This site on a Bacillaceae acyl carrier protein posed a mixed chemical problem. Exposed aromatic and aliphatic side chains lay among carboxylates, so a binder had to cover greasy patches without stranding the charged groups beside them.

Target sequence: MTNSQKIKEVLVQLKTEVQTIDSDASWGKAIEKHDLILIGENFNKIDSIEFCHSLKEIHNIDISYGDLLQIIPTLCDSLNMKNEPAFFGEDTSKLAGYYIELF

Starting binder, a helical miniprotein: NLEELIEELLEVQFEIASFLNDFDEDEDDEEVKKKIKKARKAFKILEEAINEFIERVKKSGGDKEYIKAAERLLERAKELFDKLIKLVEDAQ

In silico complex, binder last:
């Protein structure tokens, strides 16, 4: 199975599990399980830096950050997940990462 | 609110990651020094903000899960900065 397919399955798993968050306690448990910070009003948004770390350390998917950034738009499109590029200051020519909305 | 503060901290983390991704071994020493100085400043700002946030949550009796999240951000930012420094040292 390709890294892209494995990462896609992780996104689906996260989407399912994050939808069960209903308290600060369940939020904390999800963060601890995936070693991944969940943000937003519905705790449904992740950042690509935290995601890359979670993929490597929790899911044993060895992917460089640059390679992850290249595939995130395609993965999100295939899962109907929104993504938002993150840039530094006012320099929109330098992609720093993505926020991904799991649902 | 707390989620908004965490998002602000993530923006600083992205800045450090950008310097790591933009490192060019062929850059002259002055440009490399400028990038390192900017990254170190960003890391120090994040470290101070996170420590201040943690103290506020402790004083207010706030939920310790927010402290755990902030500590995770600091740990990740430190890892990114250390990788940048090592990459520069290895290029010397």
């Amino acid at each position: 199975m390709t890294n892209s397919q494995k990462i896609k399955e992780v996104l689906v798993q996260l989407k399912t599990e994050v939808q069960t968050i209903d308290s600060d306690a369940s939020w904390g448990k999800a963060i601890e399980k995936h070693d991944l910070i969940l943000i937003g009003e519905n705790f449904n948004k992740i950042d690509s830096i935290e995601f890359c770390h979670s993929l490597k350390e929790i899911h044993n998917i060895d992917i460089s950050y640059g390679d992850l950034l290249q595939i995130i738009p395609t993965l999100c499109d295939s899962l109907n997940m929104k993504n938002e590029p993150a840039f530094f200051g006012e320099d929109t020519s330098k992609l720093a990462g993505y926020y991904i909305e799991l649902f | 609110n707390l989620e908004e503060l965490i998002e602000e901290l993530l923006e600083v983390q992205f800045e450090i990651a950008s310097f790591l991704n933009d490192f060019d071994e062929d850059e002259d020493d002055e440009e490399v020094k400028k990038k390192i100085k900017k990254a170190r400043k960003a890391f120090k700002i994040l470290e101070e903000a996170i420590n201040e946030f943690i103290e506020r949550v402790k004083k207010s009796g706030g939920d310790k899960e927010y402290i755990k999240a902030a500590e995770r951000l600091l740990e990740r930012a430190k890892e990114l900065f250390d990788k940048l420094i090592k990459l520069v040292e290895d290029a010397q």

All structures and outcomes here came from prediction, and none from experiment. Each mutant was compared with its parent, the best design up to that point. Substitutions are always in the binder.

## Mutant 1: Q13->P

Q13, in helix 1, rested against target I49. What Q13->P did to predicted binding was reduce it sharply, and the parent stayed. No reliable complex emerged. Proline lacks a backbone NH and probably distorted a helix that carried much of the interface.

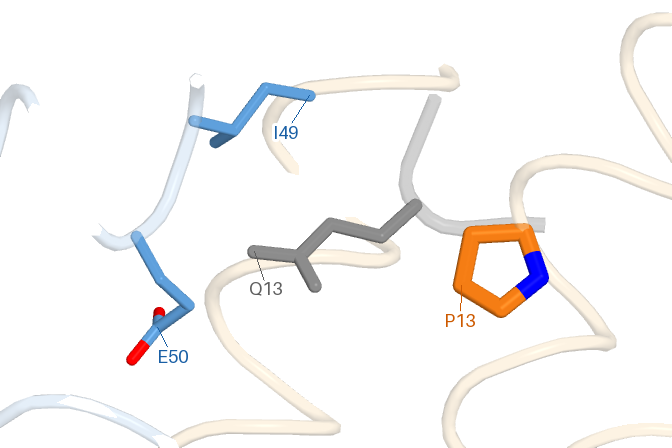
Q13->P near target I49 and E50, with the old side chain gray, the new one orange and target residues blue. These views use one predicted model apiece and draw its polar contacts as dashes; the text follows the consensus of the predictions, so the two can differ.

## Mutant 2: E7->F

E7, in helix 1, touched target I39 and formed a salt bridge with target K45. Where E7->F was made, predicted affinity climbed, and this became the parent. The ring only grazed target Y99, too little to explain the gain, though a nonpolar group may have suited those surroundings.

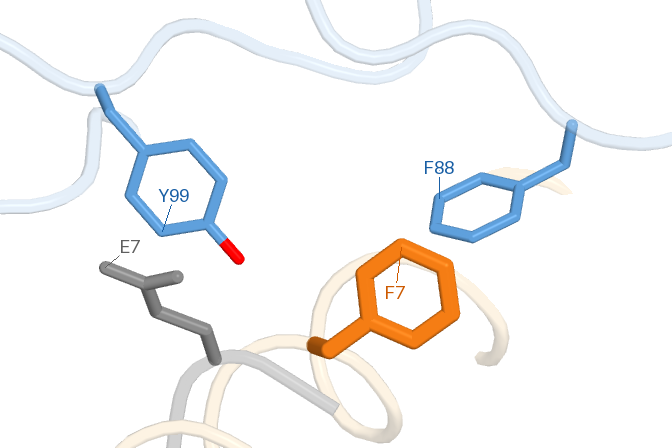
E7->F with target F88 and Y99, the old binder overlaid on the new pose.

## Mutant 3: D63->N and R72->N

Loop residue D63 sat against target D24, a like charge. R72, in helix 3, lay on target I31 and I37 and paired with target D35. Relative to the parent, modelled affinity was greatly lowered, so neither substitution was kept. No dependable pose was found. Losing arginine's reach and charge was a plausible cause, but the pair was not separated.

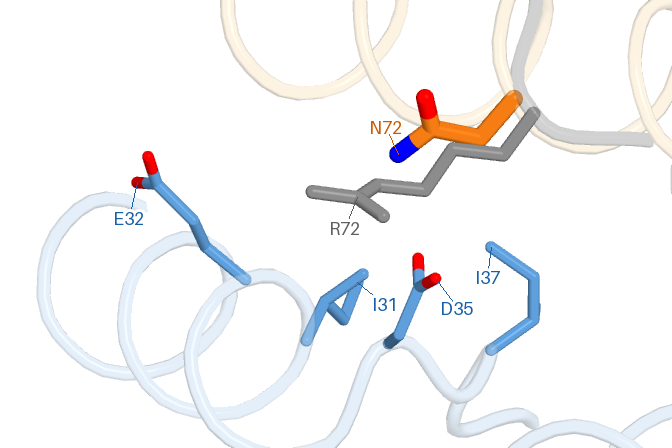
R72->N beside target I31, E32, D35 and I37.

## Mutant 4: E15->F

In this parent, E15 of helix 1 had no consistent target contact. The computed effect of E15->F was to weaken binding, and it was dropped. The ring reached target F88, while binder R72 lost target I37. The new contact may have come at the expense of fit elsewhere.

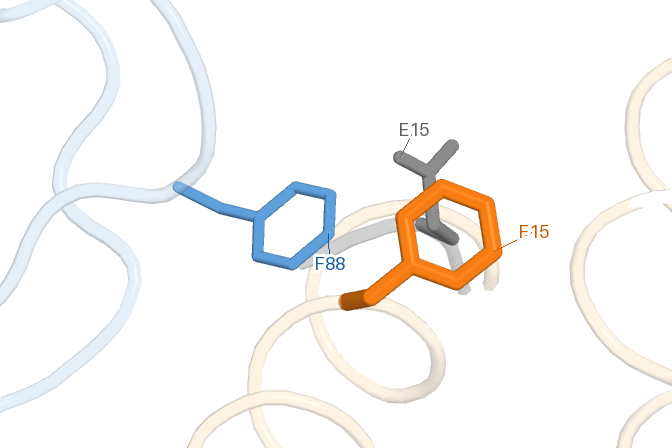
E15->F next to target F88.

## Mutant 5: Y66->K

Y66, in helix 3, leaned on target W27. With Y66->K, predicted affinity fell steeply, and the parent stood. The complex could not be placed with confidence. A flexible, charged lysine was presumably a poor substitute for a flat ring against the indole.

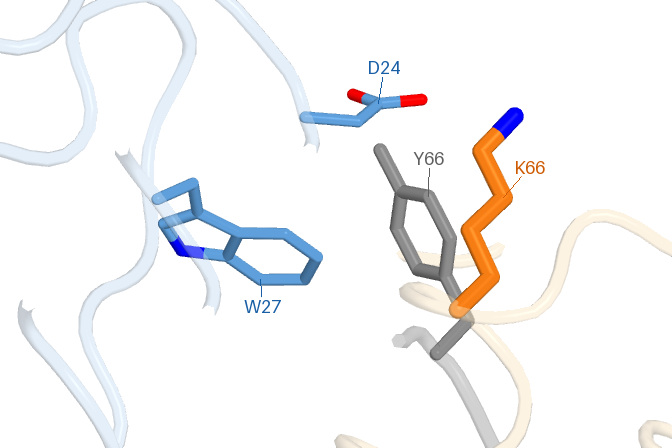
Y66->K with target D24 and W27.

## Mutant 6: F14->I and R76->H

F14, in helix 1, contacted target F88, K94 and A96. R76, in helix 3, made salt bridges to target D35 and E50 and both touched and hydrogen-bonded to target H53. Against the parent, expected affinity was raised, and both substitutions were carried forward.

I14 settled on target I49 and A96, while H76 lay against and hydrogen-bonded to D35, E50 and H53. Binder E65 traded target G28 for D24 and A25. Smaller side chains may have let the helices seat better, though neither could be credited alone.

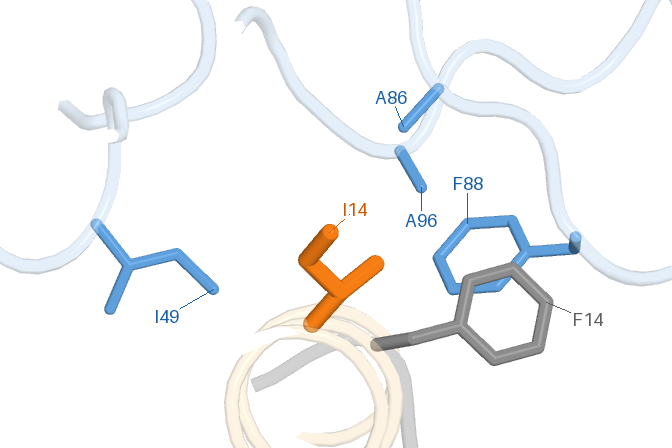
F14->I with target I49, A86, F88 and A96, the old binder overlaid on the new pose.

## Mutant 7: D22->W, D63->N, R72->W and H76->T

D22, in helix 1, paired with target K94, and D63 adjoined target D24. R72 held target D35 and I37, and H76 engaged the D35, E50 and H53 cluster. What this set did to modelled binding was cut it severely, so it was discarded. No credible pose remained. Removing two salt bridges and the histidine together probably stripped away too much polar pairing.

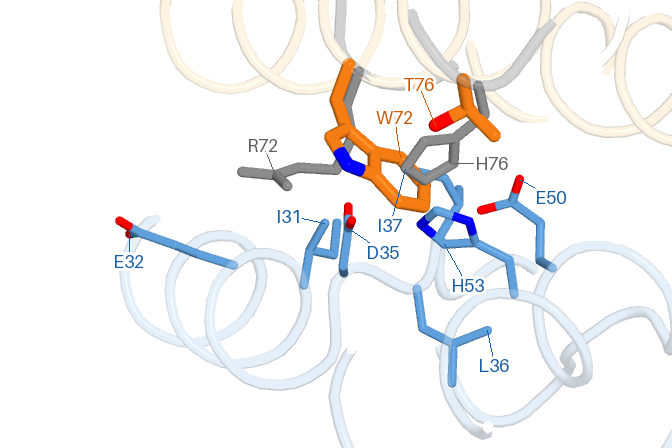
R72->W and H76->T near target D35, I37, E50 and H53, the mutant overlaid on the earlier pose.

## Mutant 8: F7->Y, Q13->Y, E65->N and R72->K

F7 touched target Y99, and Q13 met target I49 and hydrogen-bonded to E50. In helix 3, E65 lay on target D24, A25 and W27, and R72 on D35 and I37. With all four substitutions, predicted affinity was essentially preserved, and the parent was retained.

Y7 kept target Y99, Y13 covered target I49 and Y65, and N65 hydrogen-bonded to the target's D24 backbone. K72 paired with target E32 and D35 while lying on I31 and I37, so lysine apparently could do arginine's job. Binder I14 lost target I49 and binder D22 lost its salt bridge, perhaps offsetting any gains.

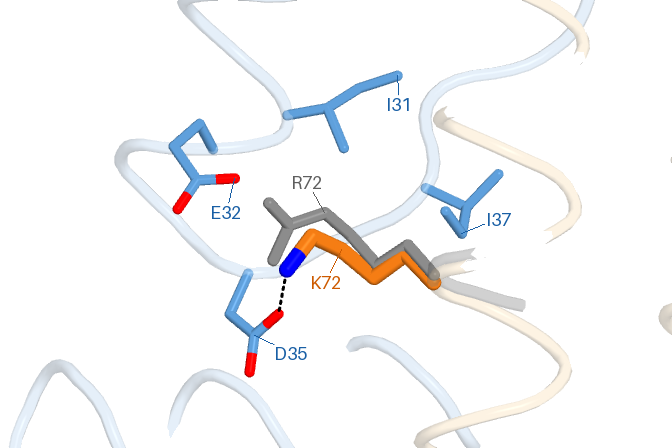
R72->K among target I31, E32, D35 and I37.

## Mutant 9: D63->S

D63 still held its carboxylate close to target D24. Relative to the parent, computed affinity was raised, making this the new parent. S63 hydrogen-bonded to D24, and binder E15 picked up target F88. A small hydroxyl likely turned repulsion into attraction. Asparagine had also removed the charge, but only alongside other substitutions that could have masked a benefit.

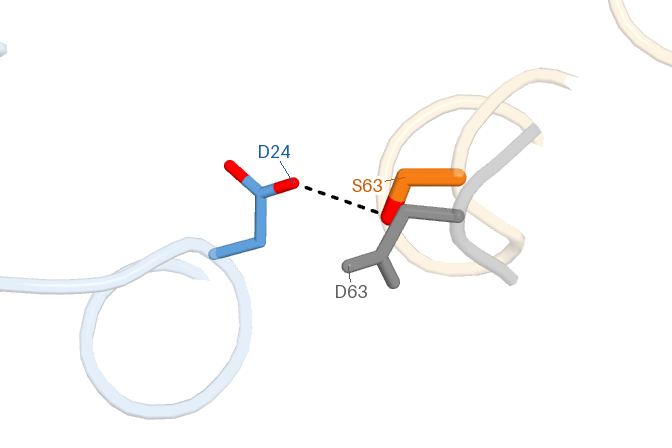
D63->S beside target D24.

## Mutant 10: L10->A, I14->F, Y66->K and H76->R

L10, in helix 1, brushed target D47 and Y99, and I14 touched target A96. Y66 lay on target W27, and H76 in the polar cluster. The combination's predicted effect was to reduce binding greatly, and it was set aside.

Contacts were nonetheless plentiful. A10 touched target Y99, F14 spread from target I49 to Y99, K66 paired with target D24, and R76 regained its salt bridges. However, binder positions 65 and 66 both left target W27. Uncovering that indole may have mattered, as may reversing mutant 6.

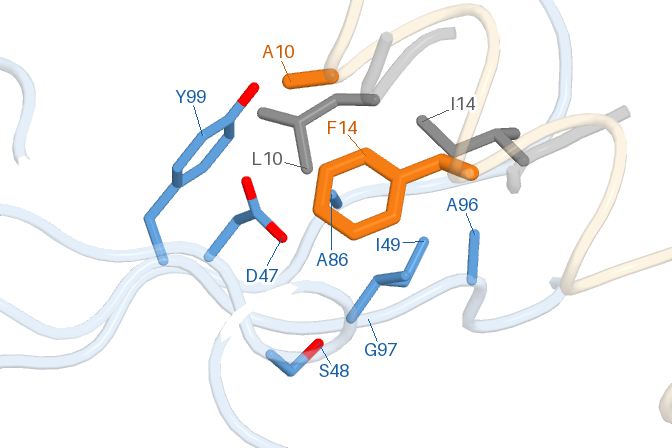
I14->F and L10->A with target D47, I49, A86, A96 and Y99, the old binder overlaid on the new pose.

## Mutant 11: E15->F

By now E15 rested on target F88. Where E15->F was made in this parent, modelled affinity was about unchanged, and glutamate stayed. F15 found no lasting contact. In neither background did a ring help, suggesting that this position had little use for hydrophobic bulk.

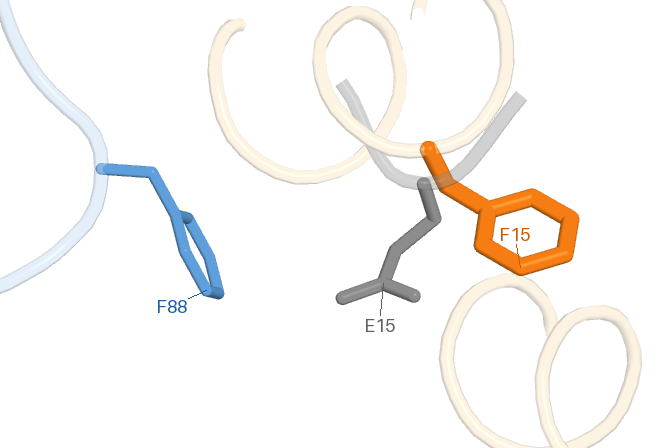
E15->F near target F88.

## Mutant 12: L10->H and R72->Y

L10 skimmed target D47 and Y99, while R72 paired with target D35 and covered I37. Compared with the parent, expected affinity was much lower, and the pair was rejected. No trustworthy pose appeared. Losing the positive charge at 72 may have been responsible, although histidine at 10 could also have fitted poorly.

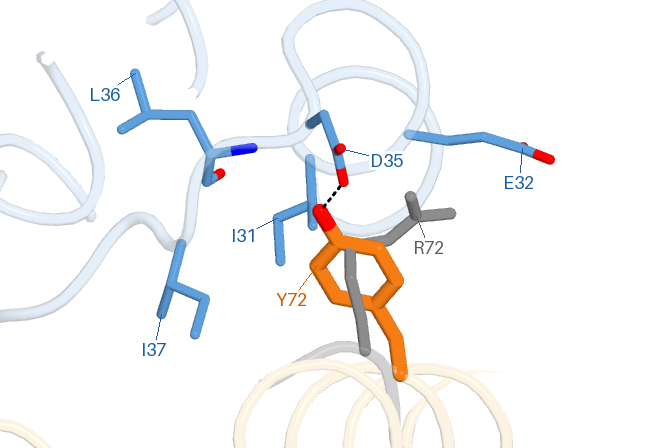
R72->Y with target I31, E32, D35 and I37.

## Mutant 13: E3->L, Q13->A, E65->Y and R72->H

E3, early in helix 1, grazed target G40, and Q13 touched target I49. E65 lay on target D24, A25 and W27, and R72 held D35 and I37. What these substitutions did to computed binding was weaken it drastically, and none was kept.

L3 reached target W27 and F43, and Y65 added target G28, but A13 scarcely met I49. H72 made only a hydrogen bond to target D35, and binder L73 lost target I37. The added hydrophobic contacts apparently could not repay those losses.

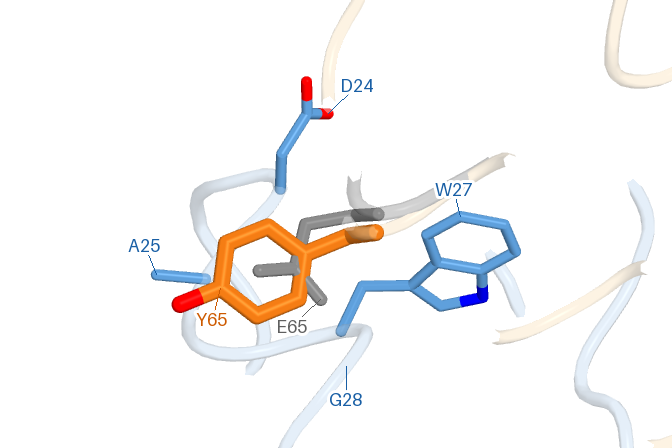
E65->Y against target D24, A25, W27 and G28.

## Mutant 14: F53->V

Binder F53, in helix 2, had no regular contact with the target. With F53->V, predicted affinity slipped, and the parent stood. Valine made no steady contact either, and binder D22 gained some packing on target K94. The interface did not explain the decline; poorer packing within the binder was one possibility.

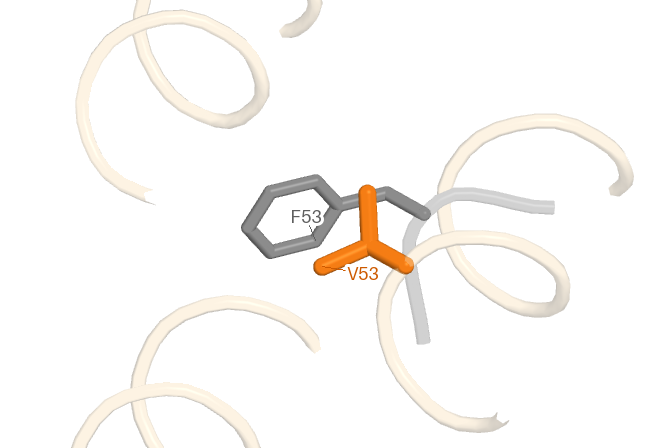
F53->V in the binder, with no target residue close enough to draw.

## Mutant 15: L10->S, F19->L, I54->S and L73->H

L10 lightly touched target D47 and Y99, and L73, in helix 3, lay on target I37. Neither F19 in helix 1 nor I54 in helix 2 had a steady partner on the target. Relative to the parent, modelled affinity was raised, and all four were carried forward.

S10 hydrogen-bonded to target D47 and touched Y99, L19 reached target F88, H73 kept I37, and S54 stayed out of the interface. Binder I14 gained target D47 and A86, and binder E15 hydrogen-bonded to the target's G89 backbone. Serine plausibly suited the carboxylate and let helix 1 sit closer, but its contribution was not isolated.

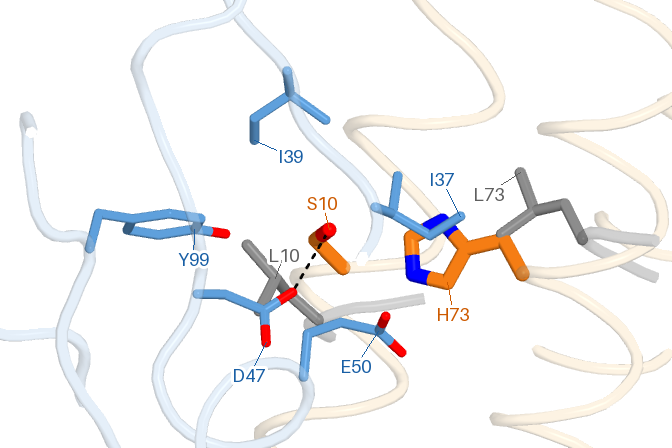
L10->S and L73->H with target I37, I39, D47, E50 and Y99, the old binder overlaid on the new pose.

## Mutant 16: Y66->K

Y66 now contacted both target D24 and W27. The predicted effect of Y66->K was to reduce binding, so tyrosine stayed. K66 still touched W27, but binder E65 lost target A25 and binder H76 lost its hydrogen bond to target H53. As before, the ring seemed to seat helix 3 better than lysine did.

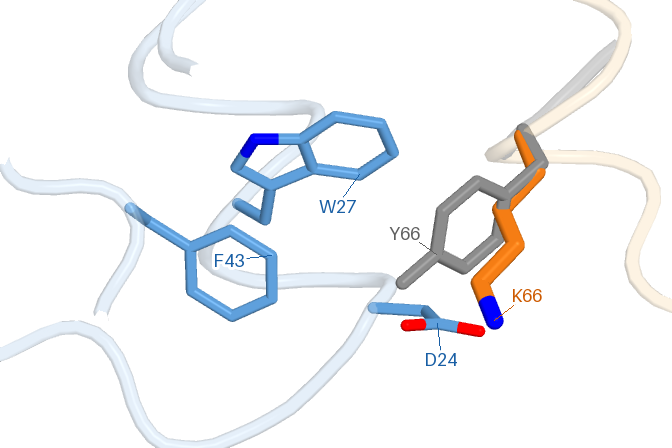
Y66->K near target D24, W27 and F43.

## What the predictions favored

The best design was mutant 15, with a confidently modelled interface and predicted binding far better than the start's.

Final sequence: NLEELIFELSEVQIEIASLLNDFDEDEDDEEVKKKIKKARKAFKILEEAINEFSERVKKSGGSKEYIKAAERHLEHAKELFDKLIKLVEDAQ

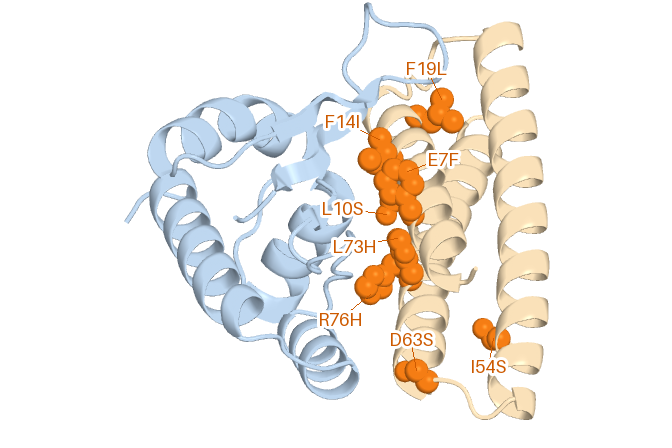
The whole final complex, target pale blue and binder pale orange, with side chains that differ from the start as orange spheres.

Along binder helix 1, the predictions favored phenylalanine at 7, near target I39 and Y99, and an unbroken helix across target I49. They also favored a small hydroxyl at 10 for target D47, a compact aliphatic at 14 over target A86 and A96, and leucine at 19 beside target F88, though these three arrived only in combinations.

Around helix 3, they favored serine at 63 facing target D24 and an aromatic at 66 on target W27. Position 72 seemed to need a long cation that could cross target I37 and reach D35, since every mutant lacking arginine or lysine there fared far worse, always with other substitutions present. Histidine at 76, also introduced with a partner, suited target D35, E50 and H53.

The predictions argued against proline at 13, aspartate at 63, lysine at 66 and valine in place of binder F53. They gave no reward for a ring at 15, or for extra contacts gained while established ones were lost.